The site on SycN, a chaperone of Yersinia enterocolitica, asks a binder to reconcile two kinds of chemistry. A helix places acidic side chains beside nonpolar ones, and the neighbouring strands carry aromatic and aliphatic groups together with an arginine. A nanobody must cover the hydrophobic surface without depriving these charges of water or partners.

Target sequence: MSWIEPIISHFCQDLGVPTSSPLSPLIQLEMAQSGTLQLEQHGATLTLWLARSLAWHRCEDAMVKALTLTAAQKSGTLPLRAGWLGESQLVLFVSLDERSLTLPLLHQAFEQLLRLQQEVLAP

Starting nanobody sequence: QVQLQESGGGLVQPGGSLRLSCAASGFTISNYNMYWVRQAPEKGLEWVSTIYSYDGSTYYKDSVKGRFTVSRDNAKNTLYLQMNSLKPEDAAQYYCARLERSKNGFEADLYRGQGTQVTVSS

Structure prediction before any mutation:
């Protein structure tokens, strides 16, 4: 666990968010346009959660789009998944193996979640 | 048991038309939002259209808007997709679908039938 802490801290600093040592197992970052990013350490896994509130009638369509976009493997993409909280929050997420975590991989995971969110919300 | 069975696919020339059917059993289609999705070789699944249960309003992917029409016949418990002015890029396996919450209550599954193949060739 502690060996990935510098990677997570550097990632947060790249996003303009200072962290303090020791890191919380759950780190939360608020973003103006994309909602809430959470980084969760659990076991040998780091999970990125990207959550955004939507109007209730948009959440089901957004989920269908997310499921269609994530159902088939695409070369060069991480295995992104989708869930929802209550009736109004779309959650996109991906789990990374801590043993192979690198700063570039962490940025890739975040960028792919953002791109998926943009595609899901496009008209 | 919930079942969806798509039919009506086939081979057509560019500019042709097809009408796809989706027979539902084990549930009443007017109680659920229903979707058409498609999958071409070497591509992922792609949302095509939605029909809302509450008012029957319809929505379409931009690339098919004006060419495709989703509808339902509640008496026959059947969903339709009328496809006009077909293009080579429309060739795919077409599925009707319903969203189901997974047992964990957080994730969902896109339940669909076996699909029906649409082939567009010059």
């Amino acid at each position: 666990m502690s060996w990935i802490e510098p990677i997570i801290s550097h990632f947060c600093q790249d996003l303009g968010v200072p962290t303090s040592s020791p890191l919380s197992p759950l780190i939360q970052l608020e973003m103006a346009q994309s909602g809430t990013l959470q980084l969760e350490q659990h076991g040998a896994t780091l999970t990125l959660w990207l959550a955004r509130s939507l109007a209730w009638h948009r959440c089901e369509d957004a989920m269908v789009k997310a499921l269609t976009l994530t159902a088939a493997q695409k070369s060069g993409t991480l295995p992104l998944r989708a869930g929802w909280l209550g009736e109004s929050q779309l959650v996109l997420f991906v789990s990374l193996d801590e043993r192979s975590l690198t700063l570039p991989l962490l940025h890739q995971a975040f960028e792919q979640l953002l791109r998926l969110q943009q595609e899901v919300l496009a008209p | 048991q919930v079942q969806l069975q798509e039919s009506g696919g086939g081979l057509v020339q560019p500019g042709g038309s097809l009408r796809l059917s989706c027979a539902a059993s084990g549930f009443t289609i007017s109680n659920y939002n229903m979707y058409w999705v498609r999958q071409a070789p070497e591509k992922g699944l792609e949302w095509v259209s939605t029909i809302y249960s509450y008012d029957g309003s319809t929505y379409y992917k931009d690339s098919v808007k004006g060419r495709f029409t989703v509808s339902r016949d509640n008496a026959k418990n059947t969903l339709y997709l009328q496809m006009n002015s077909l293009k080579p890029e429309d060739a795919a396996q077409y599925y009707c679908a319903r969203l189901e919450r997974s047992k964990n209550g957080f994730e969902a599954d896109l339940y669909r039938g076996q699909g029906t193949q649409v082939t567009v060739s010059s």

The structures and outcomes described here are all computational predictions, and none is measured. Each mutant is compared with the template, the best design up to that point. Residues are numbered sequentially along each chain, not by an antibody scheme.

## Mutant 1: I29F/E107L/A108T

In the nanobody's CDR3, E107 forms a salt bridge with target R81 and rests against target F93, while A108 meets target M63. I29, in CDR1, has no consistent contact. The mutant ranks far worse. No reliable binding arrangement is predicted, so contacts cannot explain the loss, and no single mutation can be blamed.

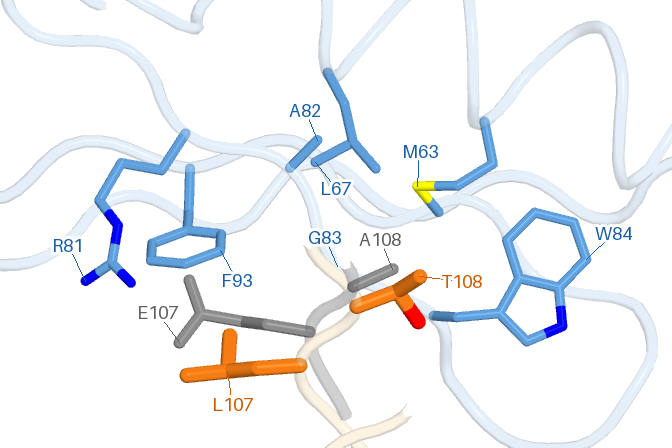
A108T/E107L near target M63, R81 and F93, with old side chains gray, new ones orange and target residues blue. Only one of the repeated predictions is pictured each time, with dashes for its possible hydrogen bonds; the text follows the consensus of the predictions, so the two can differ.

## Mutant 2: Y35F/L99Y/F106I

Y35 in CDR1 hydrogen-bonds to target E60, and L99 in CDR3 lies against target E60, M63, V64 and W84. Binder F106 nestles among target W49, G83, W84, L85, V91 and F93, its backbone bonded to that of W84. Replacing all three gives a far worse ranking, again without a dependable model of the complex. A lost hydroxyl, crowding at 99 or removal of the well-enclosed ring could each be responsible.

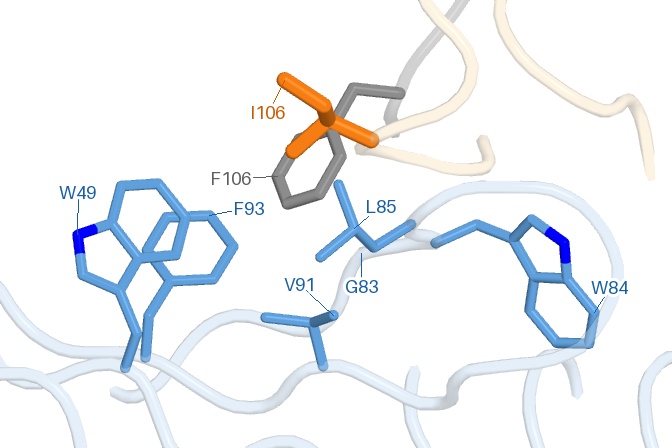
F106I among target W49, W84, L85, V91 and F93.

## Mutant 3: E107F

The glutamate that pairs with target R81 and touches F93 becomes aromatic. The ranking is essentially unchanged, and the template stays. F107 lies against both residues, while binder T50 and Y52 gain hydrogen bonds to target D61 and R58, respectively. The salt bridge thus appears replaceable, perhaps because these contacts compensate.

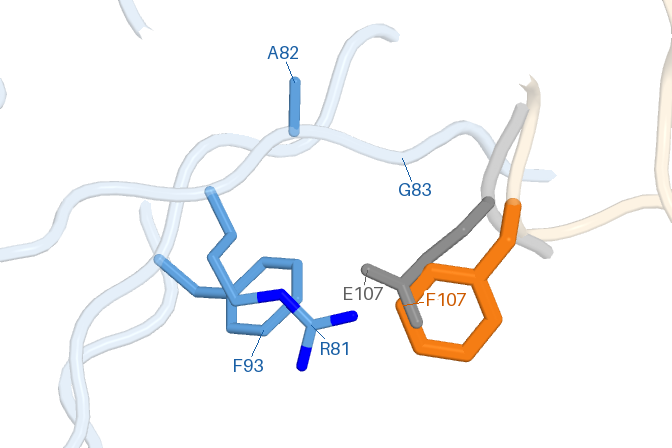
E107F beside target R81 and F93.

## Mutant 4: N104D/E107D/D109S

Here the CDR3 glutamate facing target R81 and F93 is shortened. N104 has no regular partner, and D109 only grazes target L67. This combination ranks worse. D107 scarcely reaches R81 and leaves F93, binder F106 loses target L85, and the other new residues add nothing. Aspartate may be too short to keep the salt bridge, although its effect is not isolated.

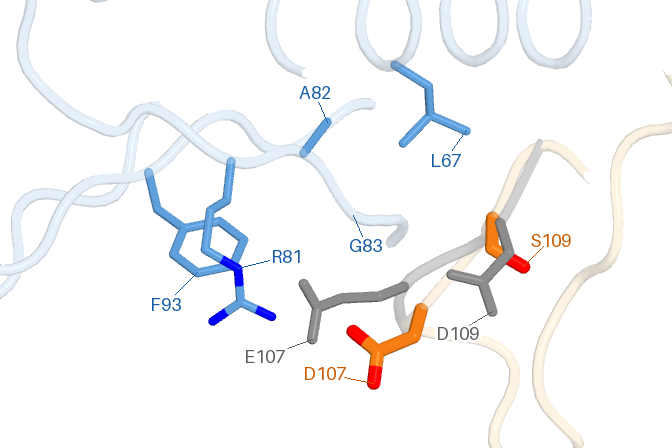
E107D/D109S with target L67, R81 and F93.

## Mutant 5: A108F

The small CDR3 alanine against target M63 becomes phenylalanine. The mutant ranks better and becomes the template. F108 touches target W84 as well as M63, while binder L99 and R101 lose W84, and R101 gives up its hydrogen bond to the target G86 backbone. Covering methionine and tryptophan with a larger nonpolar group probably outweighs these losses.

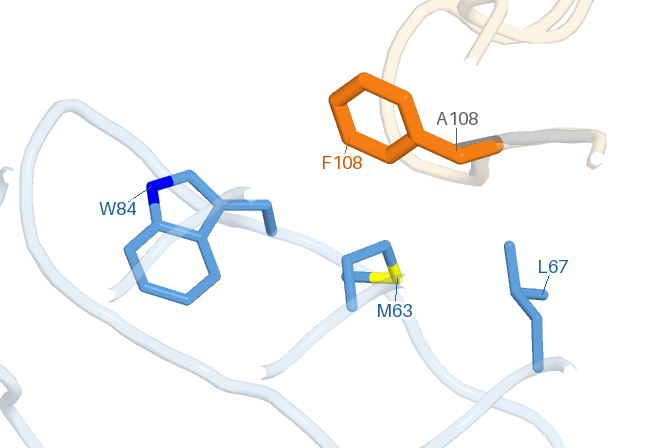
A108F near target M63, L67 and W84.

## Mutant 6: N33R

N33 in CDR1 contacts target E60 and hydrogen-bonds to it. With arginine here, the design ranks worse, even though R33 forms salt bridges with target E60 and D61. Binder Y35 also shifts its hydrogen bond from E60 to D61. The ion pairs may not repay the cost of desolvating and immobilising a long, charged side chain.

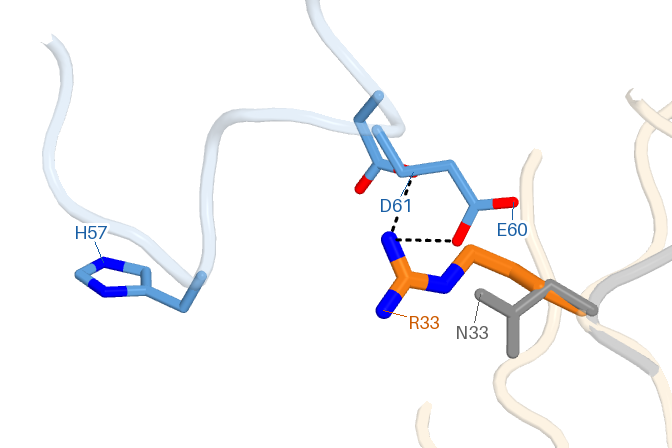
N33R facing target H57, E60 and D61.

## Mutant 7: Y52H

Histidine replaces the CDR2 tyrosine that hydrogen-bonds to target D61. The result ranks better, so Y52H joins A108F in the template. H52 keeps the bond and also sits against D61, and binder Y35 moves its hydrogen bond from target E60 to D61. The smaller ring plausibly lets both donors settle around the aspartate. The Y35 shift alone is an unlikely explanation, since it also accompanies N33R.

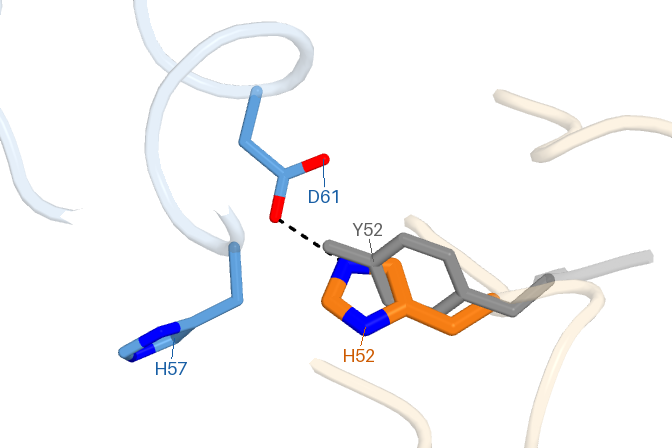
Y52H beside target H57 and D61.

## Mutant 8: I29F/E107Y/F108A

This mutant alters the noncontacting I29, replaces the glutamate paired with target R81, and removes the ring lying on target M63 and W84. It ranks slightly better, and all three mutations are carried forward. Y107 rests against target R81 and F93, a setting chemically suited to an aromatic ring. A108 makes only marginal contact, but binder L99 and R101 recover W84, and R101 again bonds to the target G86 backbone. F29 has no consistent partner. The small gain cannot be assigned to one mutation.

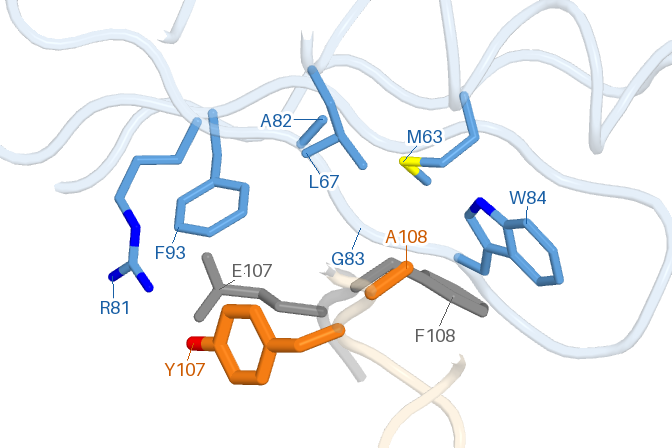
E107Y/F108A with target M63, R81, W84 and F93.

## Mutant 9: H52R/N104D/Y107L

In the template, H52 bonds to target D61, Y107 covers target R81 and F93, and N104 has no lasting contact. The triple mutant ranks far worse. Binder R52 and Y35 are both disengaged from D61, which binder T50 takes up instead. L107 retains only F93, and D104 finds no partner. Disruption around D61 and the uncovering of R81 are both plausible causes.

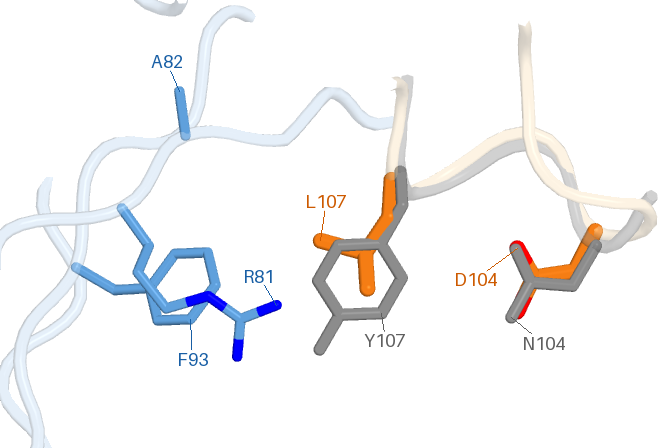
Y107L/N104D with target R81, A82 and F93.

## Mutant 10: Y107Q

The ring against target R81 and F93 gives way to a flexible amide. The design ranks about level with the template, which is retained. Q107 merely brushes target R81, A82, W84 and F93, suggesting that close aromatic contact here is not essential.

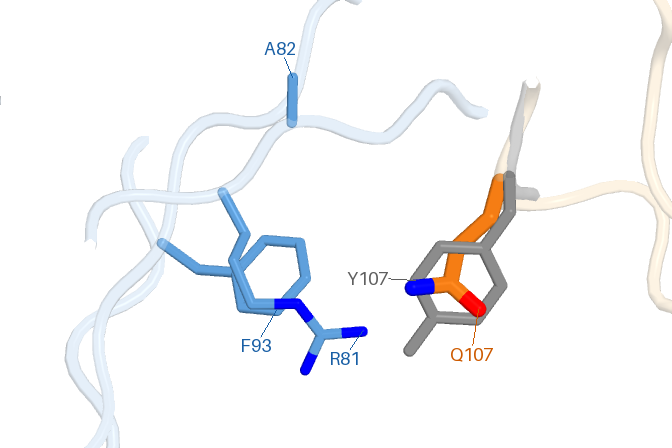
Y107Q near target R81, A82 and F93.

## Mutant 11: N33Y

Tyrosine replaces the CDR1 asparagine bonded to target E60. The ranking hardly moves, and the template keeps N33. Y33 touches E60 without a hydrogen bond, while the binder G105 backbone gains one to target W84 and binder A108 closes on target M63. The original bond may contribute little, or these gains may offset it.

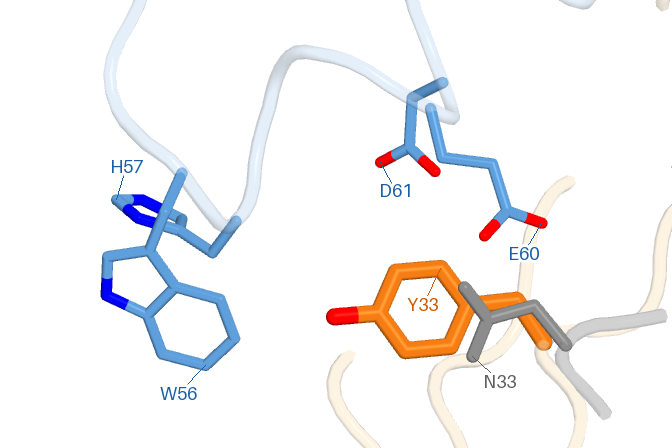
N33Y beside target W56, H57, E60 and D61.

## Mutant 12: Y107N/A108P/D109S

Three consecutive CDR3 residues change. Y107 lies on target R81 and F93, A108 skims target M63 and L67, and D109 lightly meets L67. The ranking is far worse. N107 hydrogen-bonds to R81 and P108 contacts target M63, L67, G83 and W84, yet binder L99, R101 and F106 lose target M63, G86 and W49, respectively. Proline may distort the loop at its neighbours' expense, though it is not tested alone.

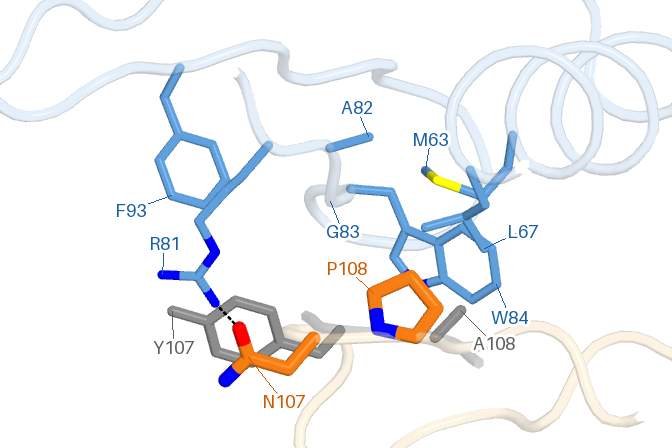
A108P/Y107N with target M63, L67, R81, W84 and F93.

## Mutant 13: G105L

G105, just before F106 in CDR3, has only glancing contact with target W84. Leucine at this position ranks worse. Its backbone bonds to W84, but its side chain finds no partner, and binder F106 loses target W49. Glycine's flexibility may help seat the adjacent ring.

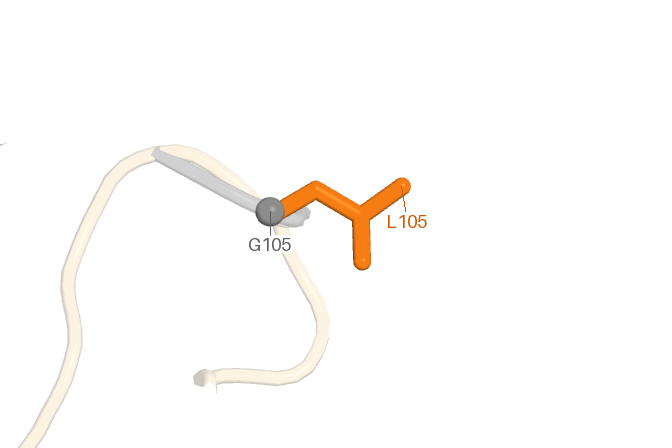
G105L, with no target residue near enough to be drawn.

## Mutant 14: H52Y

The histidine that touches and bonds to target D61 reverts to tyrosine. This mutant ranks far worse. Y52 still touches D61 but bonds instead to the target H57 backbone, and binder Y35 loses D61 as T50 engages it. Together with mutant 7, this suggests that histidine better fits the space beside the aspartate.

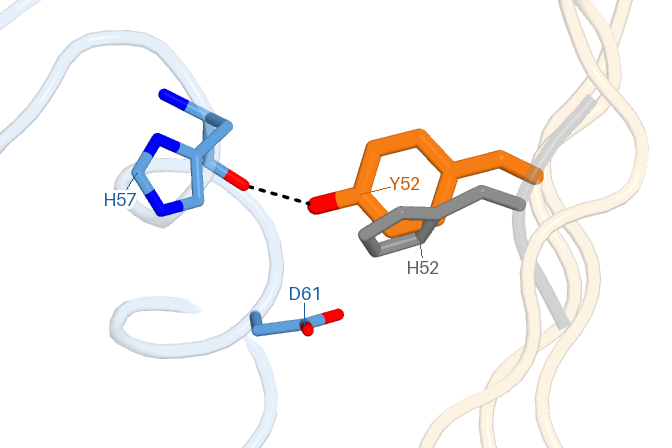
H52Y next to target H57 and D61.

## The resulting design

The best design overall is mutant 8, which differs from the start by I29F/Y52H/E107Y. It ranks far better than the starting nanobody, and its interface is predicted with moderate confidence.

Final sequence: QVQLQESGGGLVQPGGSLRLSCAASGFTFSNYNMYWVRQAPEKGLEWVSTIHSYDGSTYYKDSVKGRFTVSRDNAKNTLYLQMNSLKPEDAAQYYCARLERSKNGFYADLYRGQGTQVTVSS

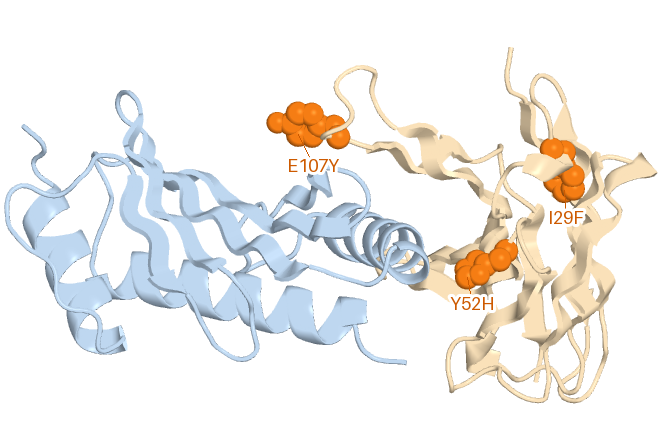
The final complex, with the target pale blue, the binder pale orange and the I29F/Y52H/E107Y side chains as orange spheres.

At the target's acidic helix, the predictions favor a compact hydrogen-bonding ring at binder position 52, with histidine and Y35 sharing target D61. Simple charge matching is not rewarded, as both mutants that add arginine, at 33 or 52, rank worse. Framework V37, L45 and W47 supply nonpolar cover farther along the helix.

On the hydrophobic surface, the favored designs keep an aliphatic L99 and an aromatic F106, with the F106 backbone paired to target W84, although neither position is varied alone. Glycine is preferred to leucine at 105. Position 107 accepts glutamate, phenylalanine, tyrosine or glutamine, while 108 accommodates alanine or phenylalanine, the latter ranking better when tested alone. Leucine, aspartate or asparagine at 107 and proline at 108 occur only in combinations that rank worse, so they warrant caution. Above all, the predictions favor leaving F106 fully seated and the hydrogen bonds around target D61 intact.